Designing a nanobody against an SP-RING-type domain

The target is a metazoan SP-RING-type domain-containing protein, and the binder is a nanobody of 115 residues. The site combines short strands with several loops, some of them rich in cysteine and proline. All structures and binding outcomes here are computer predictions, not measurements.

Target sequence: KRWFQSNNDDSIQQTGILVSLKCPITFKRIQLPARGADCKHIQCFDLQSYLQLNCDRGTWRCPVCNNSAQLEGLEVDQYIWGILSGVNNNKMEVEEITIDPSANWKAHSRETDEEASLSSF

Starting nanobody: QVQLQESGGGLVQAGGSLRLSCAVSGITVSDYIMYWYRQAPGKQRELVAIITISGFTGYADSAKGRFTISRDNTKNTVYLQMDNLKPEDTAVYYCNALRGYEQYWGQGTQVTVSS

In silico complex, binder last:
Amino acid sequence: KRWFQSNNDDSIQQTGILVSLKCPITFKRIQLPARGADCKHIQCFDLQSYLQLNCDRGTWRCPVCNNSAQLEGLEVDQYIWGILSGVNNNKMEVEEITIDPSANWKAHSRETDEEASLSSF
Amino acid sequence: QVQLQESGGGLVQAGGSLRLSCAVSGITVSDYIMYWYRQAPGKQRELVAIITISGFTGYADSAKGRFTISRDNTKNTVYLQMDNLKPEDTAVYYCNALRGYEQYWGQGTQVTVSS
């Protein structure tokens, strides 16, 4: 799987990657996580926010990677959507998650020293 | 070999300013989403600011209006300008680079804001 690369030194590093559940356009929690068909990044943007950004003479370029992300090529990321649905259904105050190489994930609570975890689907 | 080296931290009085730098080698910063995180003692790490590959910027509510992330592609360096600092901003600040499924962290720089 191409999901995980990190610094190649002996320093203490997390065993997975840290992914924000905030939309880079609005810096608010993503409701429907989208990417363009050619996007090569796990960071999603919020679908509705992207459509609003582009509804009047938009360039239709991904706000993350700047690749073309035309309307007909937009995809909802089913993995991230499942995570967001679980976080929302449990009313968790979660802004970021860690995803390991086996596609398991762990949520990080905003409250001090408290963690919340949900298994991958 | 990829290396992210933060600098510019230190002790500053409340209301003061600091500019953090993240000097990067081994990758081109403009190809990566660049983040600033911070972690205060006894607290979980929190995302403070983002600058995307396309140049979009975003900030946590605690930083909005006071902090500015920027990128200098000729120096391969990302900055965090922190103004009107508060004791609550005391933390170790880390830069982070993400592209696709590649993620790299710096070692962190300490920021201490005295009252």

Residues are numbered sequentially along each chain, not by an antibody scheme. At the start, the nanobody's CDR2 lies along the target loop from Pro63 to Asn66, CDR1 meets target Gln43 and Val64, and CDR3 reaches target Ile17, Leu18 and the N-terminal segment. Framework residues cover target Leu18 and Phe27. Every substitution is in the nanobody, and each candidate is built on and compared with the best design so far, called the working design.

Is leucine in place of Ser54, together with methionine in place of Phe56, enhancing, neutral or detrimental for affinity? It is predicted to be strongly detrimental. In CDR2, Ser54 hydrogen bonds to the backbone of target Pro63 and touches Asn66, while Phe56 rests against Pro63. The candidate has no reliable modelled pose. Leucine may be too bulky beside this loop, but the two substitutions cannot be judged separately.

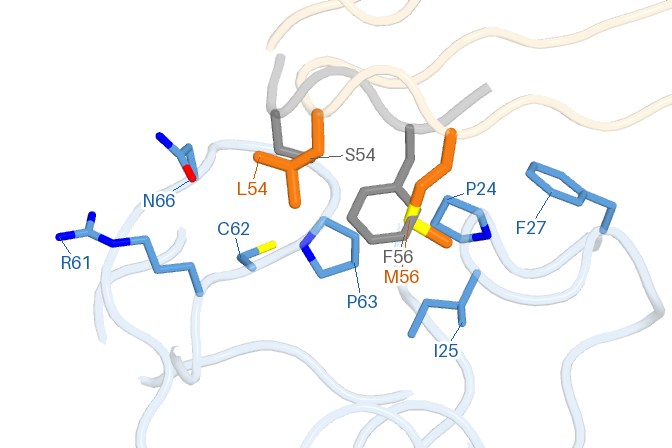
Leucine in place of Ser54 and methionine in place of Phe56 near target Pro63 and Asn66, with old side chains gray, new ones orange and target residues blue. Each close-up shows one of several predicted models, with close polar atoms joined by dashes; a bond that most other predictions lack is treated as absent in the text.

Does glutamine in place of Ile33, with tyrosine in place of Ile53, compromise binding? Yes, severely, according to the prediction. Ile33 in CDR1 contacts target Gln43 and Val64, and Ile53 in CDR2 contacts Val64 and Cys65. No convincing complex forms with the new pair. Polar glutamine and bulky tyrosine could each disturb the hydrophobic fit around target Val64.

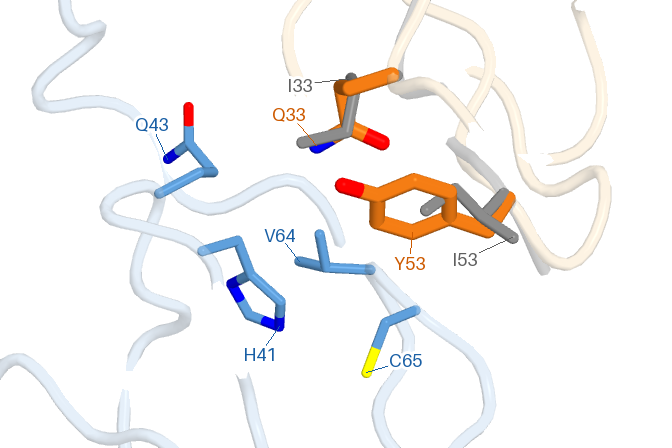
Glutamine in place of Ile33 and tyrosine in place of Ile53, laid onto the earlier pose near target Gln43, Val64 and Cys65.

Would you expect serine in place of Ile53 to destabilise the complex? Yes, it is predicted to be greatly destabilised, and the binding position becomes uncertain. Ile53 makes a backbone-to-backbone hydrogen bond with target Val64, which serine could in principle keep. The likelier loss is the nonpolar side chain that covers target Val64 and Cys65.

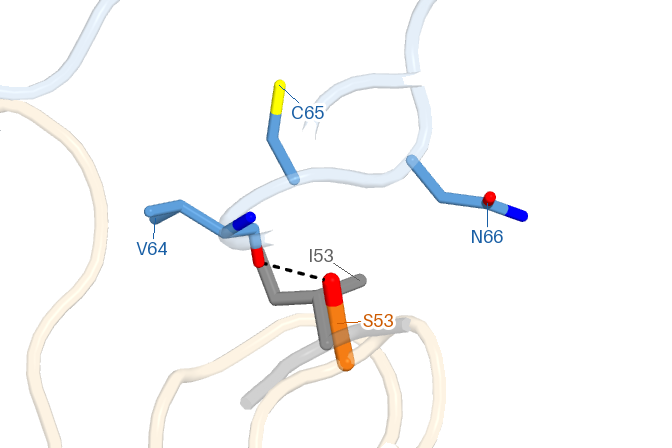
Serine in place of Ile53, beside target Val64, Cys65 and Asn66.

In brief, what is the expected effect of arginine in place of Gln103? It is expected to diminish binding sharply. Gln103 in CDR3 lies against target Ile17 and Leu18 and hydrogen bonds to the Leu18 backbone. With arginine, the nanobody cannot be placed with confidence. A longer, charged side chain probably fits poorly against this hydrophobic strand.

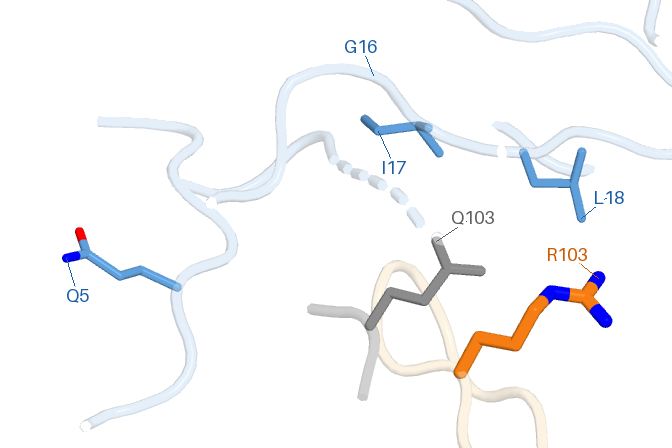
Arginine in place of Gln103, near target Ile17 and Leu18.

What would you expect from isoleucine in place of Gln103? Expect much weaker binding. Isoleucine might seem a natural partner for target Ile17 and Leu18, yet no dependable pose emerges. Its side chain cannot hydrogen bond to the target backbone, which suggests that hydrophobicity alone is not enough here.

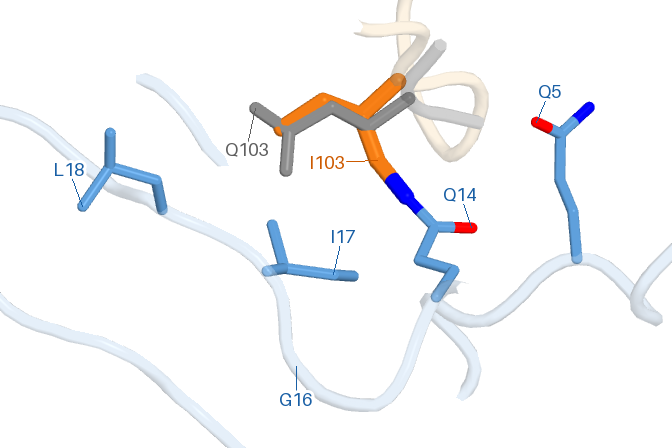
Isoleucine in place of Gln103, near target Gly16, Ile17 and Leu18.

If you introduce leucine in place of Tyr35 and threonine in place of Tyr104, does binding go down? Yes, predicted binding drops steeply, leaving no well-defined complex. Tyr35 in CDR1 hydrogen bonds to target Gln43, whereas Tyr104 in CDR3 only grazes target Ser6. Losing the Tyr35 hydroxyl is the more obvious suspect, though neither substitution is tested alone.

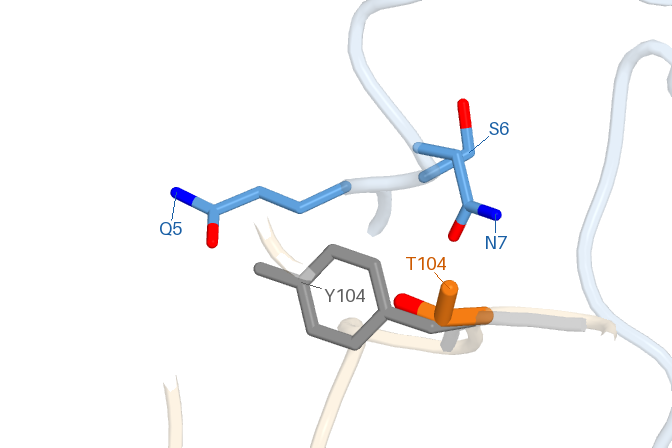
Threonine in place of Tyr104, laid onto the earlier pose beside target Gln5, Ser6 and Asn7.

How would you classify proline in place of Tyr101? It is strongly detrimental in the prediction. Tyr101 in CDR3 spreads across target Arg2, Trp3, Ile17 and Ile42, and the proline candidate has no trustworthy pose. Proline offers little reach, lacks a backbone NH and restricts the chain, so it may distort CDR3 as well as remove contacts.

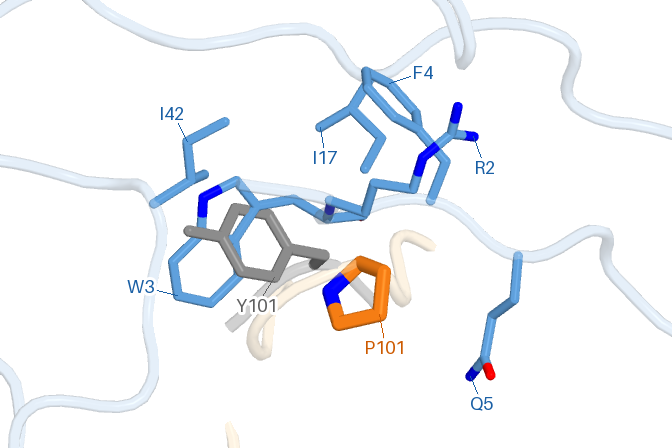
Proline in place of Tyr101, near target Arg2, Trp3, Ile17 and Ile42.

Does serine in place of Gly58 compromise binding? No, it is a predicted improvement. Gly58 in CDR2 hardly reaches target Phe27, whereas serine hydrogen bonds to the backbone of target Pro24. The nanobody's Ile50 also gains contact with Pro24. A small hydroxyl side chain seems well suited to an available backbone carbonyl here. This candidate becomes the working design.

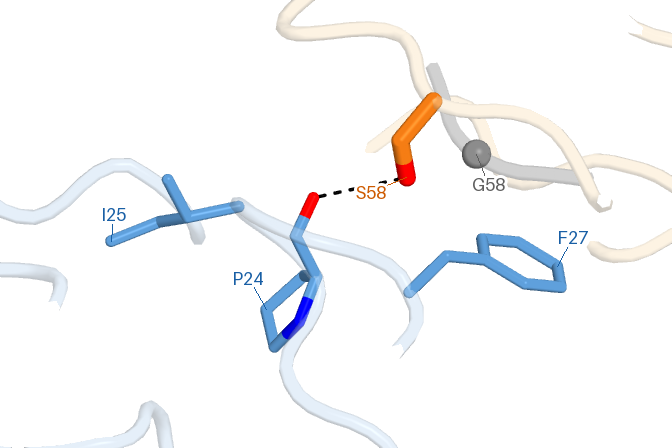
Serine in place of Gly58, beside target Pro24, Ile25 and Phe27.

Would you expect alanine in place of Ser54, with lysine in place of Tyr59, to destabilise the complex? No, it is predicted to be stabilised. Alanine gives up serine's hydrogen bond to target Pro63 but keeps the backbone bond with Val64 and the contact with Asn66. Lysine, like tyrosine, only brushes target Phe27. Elsewhere in CDR2, Thr52 gains a hydrogen bond to the target Val64 backbone, and Phe56 meets target Pro24. The loop may be settling more closely, though neither substitution can take sole credit. Both are carried forward.

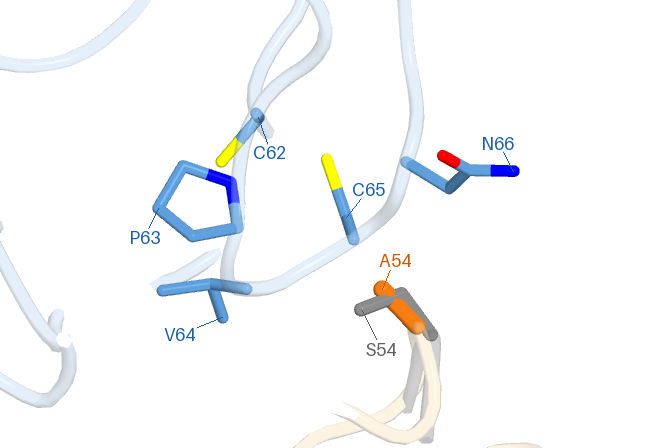
Alanine in place of Ser54, against the target loop from Cys62 to Asn66.

What, in short, should asparagine in place of Gln103 do to binding? It is expected to diminish it greatly, and no credible pose results. Asparagine keeps the amide but is one methylene shorter. Presumably the full length of glutamine is needed to lie along target Ile17 and Leu18 and still reach the Leu18 backbone.

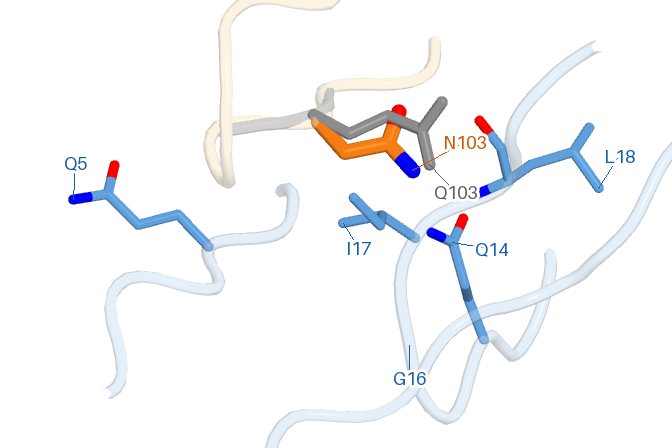
Asparagine in place of Gln103, laid onto the earlier pose near target Ile17 and Leu18.

What would you expect from tyrosine in place of Ile33? Expect far weaker binding. Isoleucine sits against target Gln43 and Val64, and with tyrosine the nanobody finds no clear placement. Taken with the earlier glutamine candidate, this suggests a preference for a compact, nonpolar side chain.

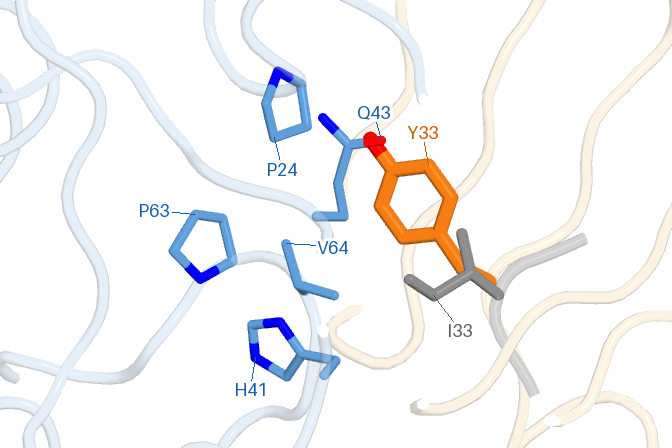
Tyrosine in place of Ile33, near target Gln43, Pro63 and Val64.

If you introduce leucine in place of Ile53 and serine in place of Tyr101, does binding go down? Yes, predicted binding drops. Leucine keeps the backbone bond with target Val64 and the contact with Cys65, and also leans on Val64. Serine trades tyrosine's contacts with target Ile17 and Ile42 for one with Phe4, and the nanobody's Trp105 loses a backbone hydrogen bond to target Asn7. The losses point toward the serine, although leucine is not tested alone.

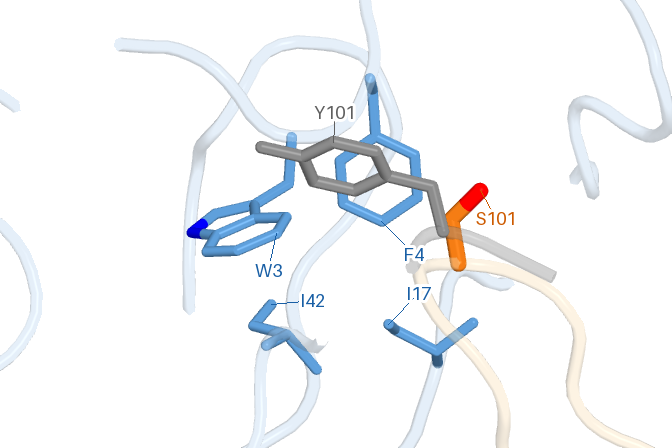
Serine in place of Tyr101, near target Phe4, Ile17 and Ile42.

Is threonine in place of Phe56 enhancing, neutral or detrimental for affinity? It is predicted to be enhancing. Phenylalanine touches target Pro24, Ile25 and Pro63. Threonine retains only Pro63 but hydrogen bonds to its backbone, and the nanobody's Ala54 now touches Pro63 too. A well-placed hydroxyl and a closer fit apparently outweigh the broad aromatic contact. Threonine joins the working design.

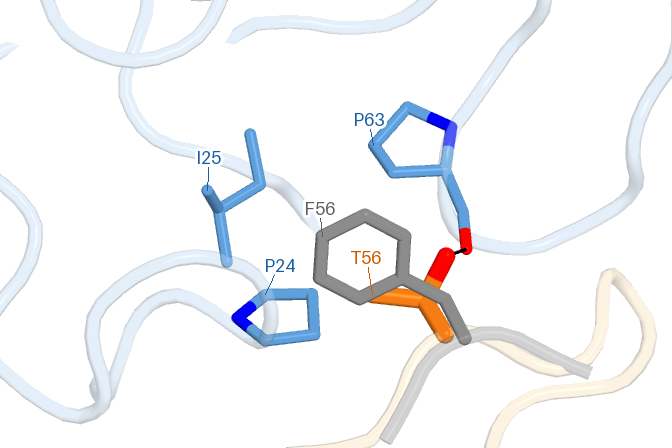
Threonine in place of Phe56, beside target Pro24, Ile25 and Pro63.

Does glycine in place of Ala54 compromise binding? Yes, the predicted loss is large. Alanine nestles against target Pro63, Cys65 and Asn66 and shares a backbone hydrogen bond with Val64. Glycine makes only faint contact with Val64 and Asn66. Removing the methyl group probably both empties a small niche and loosens CDR2.

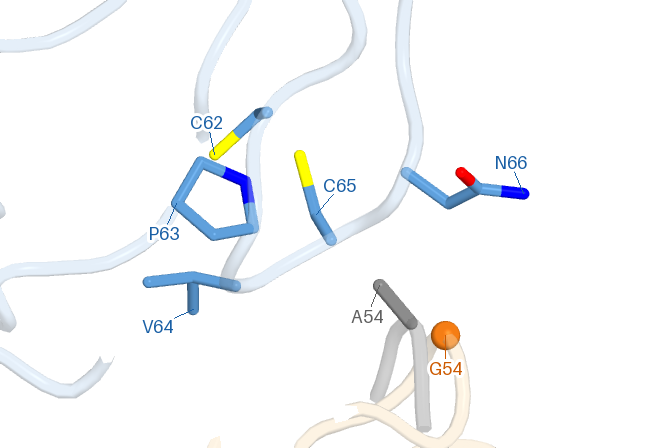
Glycine in place of Ala54, beside target Pro63, Val64, Cys65 and Asn66.

Would you expect glycine in place of Arg99, with arginine in place of Tyr101, to destabilise the complex? No, its predicted stability stays about the same. Position 99 in CDR3 has no lasting target contact with either residue. Arg101 gives up tyrosine's contacts with target Trp3, Ile17 and Ile42, but touches Arg2 and forms backbone hydrogen bonds with Phe4 and Gln5, which may compensate. The working design is unchanged.

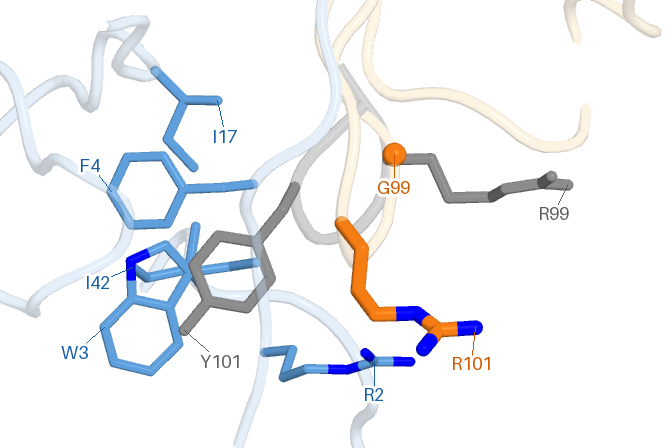
Arginine in place of Tyr101 and glycine in place of Arg99, with target Arg2, Trp3, Phe4, Ile17 and Ile42.

Briefly, what is the expected effect of arginine in place of Tyr101 on its own? It is expected to have essentially none. Here arginine merely skims target Ile17, and tyrosine's contacts with Trp3 and Ile42 are gone. The contacts do not explain why predicted binding holds. Tyrosine is retained.

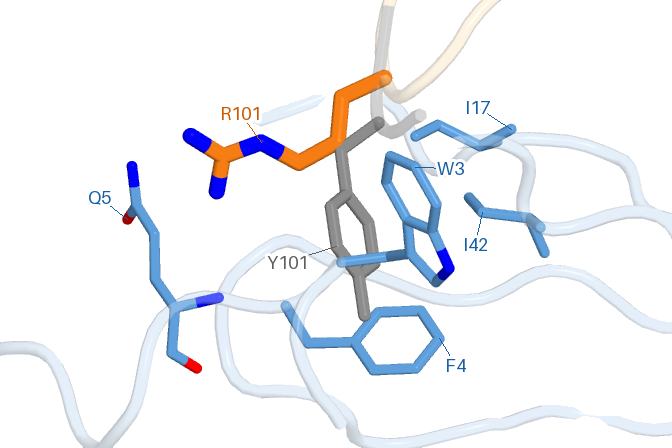
Arginine in place of Tyr101, near target Trp3, Ile17 and Ile42.

What would you expect from isoleucine in place of Thr57, together with arginine in place of Tyr101? Expect roughly unchanged binding. Either residue at position 57 in CDR2 has only marginal contact with target Pro24, and Arg101 now rests on target Ile17. Arginine's varying partners suggest that this part of the interface accepts several arrangements. Neither substitution is kept.

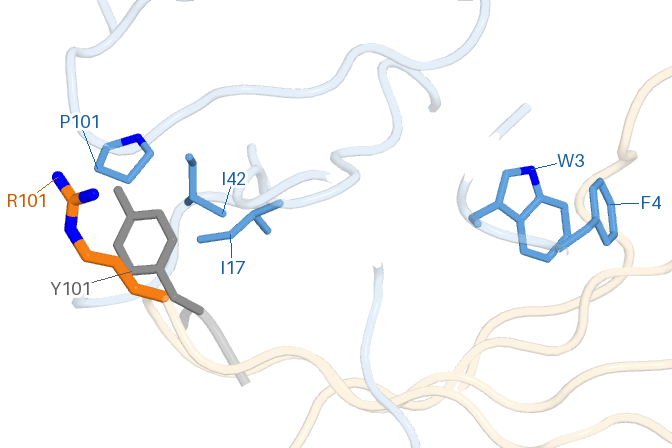
Arginine in place of Tyr101, with target Trp3, Phe4, Ile17 and Ile42.

If you introduce serine in place of Ala54 and proline in place of Tyr101, does binding go down? Yes, predicted binding falls a long way. Serine recovers its hydrogen bond to the target Pro63 backbone and keeps the links to Val64 and Asn66, but loses alanine's snug contact with Pro63 and Cys65. Proline touches only target Trp3, leaving Ile17 and Ile42. Since proline alone was very damaging in the earlier prediction, it probably explains much of this loss.

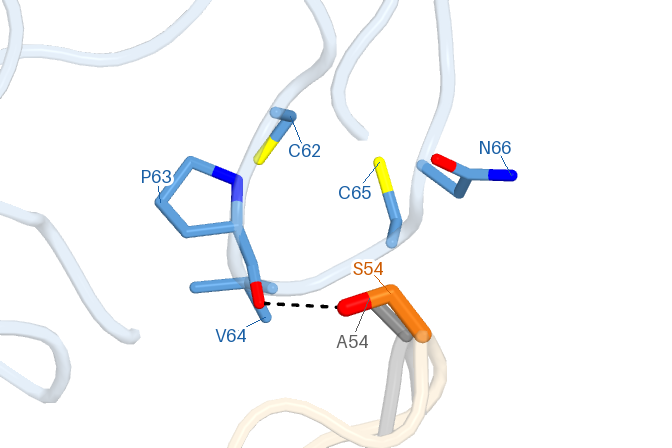
Serine in place of Ala54, against the target loop from Cys62 to Asn66.

How would you classify methionine in place of Arg99, combined with aspartate in place of Gln103? The pair is predicted to be strongly detrimental, with no reliable pose. Arg99 has no persistent target contact, while Gln103 holds target Ile17 and Leu18. Aspartate is the likelier cause, being short, charged and unable to donate a hydrogen bond from its side chain.

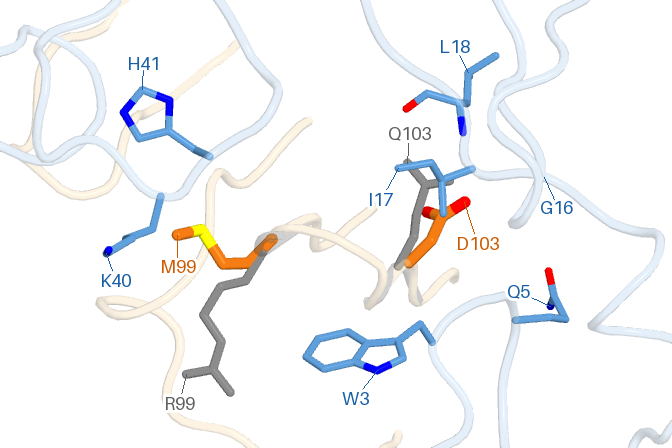
Aspartate in place of Gln103 and methionine in place of Arg99, laid onto the earlier pose near target Ile17, Leu18 and Lys40.

The best design overall carries alanine in place of Ser54, threonine in place of Phe56, serine in place of Gly58 and lysine in place of Tyr59, all in CDR2. It is predicted to bind far better than the starting nanobody, and its interface is modelled with confidence.

Final nanobody: QVQLQESGGGLVQAGGSLRLSCAVSGITVSDYIMYWYRQAPGKQRELVAIITIAGTTSKADSAKGRFTISRDNTKNTVYLQMDNLKPEDTAVYYCNALRGYEQYWGQGTQVTVSS

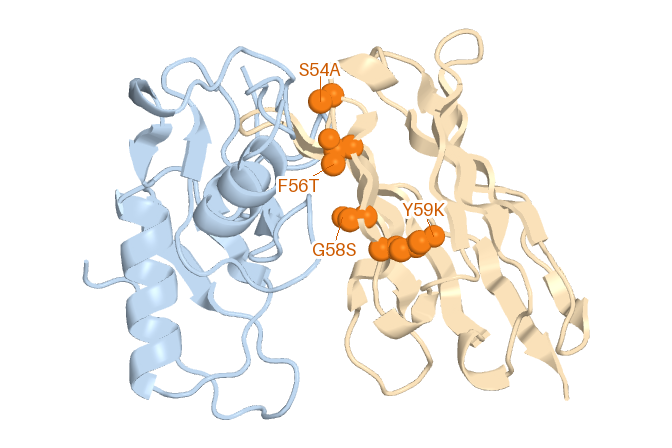
The whole final complex, with the target pale blue, the nanobody pale orange and the side chains that differ from the start as orange spheres.

The predictions favor a nanobody whose CDR2 fits closely against the target backbone. Thr52, Thr56 and Ser58 offer small hydroxyl side chains that bond to the backbone of target Pro63, Val64 and Pro24. Position 54 does best with alanine, and poorly with glycine. Positions 33 and 53, beside target Val64, favor compact hydrophobic residues such as isoleucine, so serine at 53 and tyrosine at 33 are best avoided.

In CDR3, the predictions favor keeping Gln103, whose length and amide appear to suit target Ile17 and Leu18 better than any replacement tried. Position 101 accepts a large residue, tyrosine or arginine, but not proline, while positions 99 and 57 seem to contribute little. The surrounding contacts also look worth preserving, though they are not tested individually: Tyr35 bonds to target Gln43, Tyr37 and Trp105 cover target Leu18, Leu47 and Ile50 cover target Phe27, and Arg45 and Asp61 form salt bridges with target Glu96 and Lys28.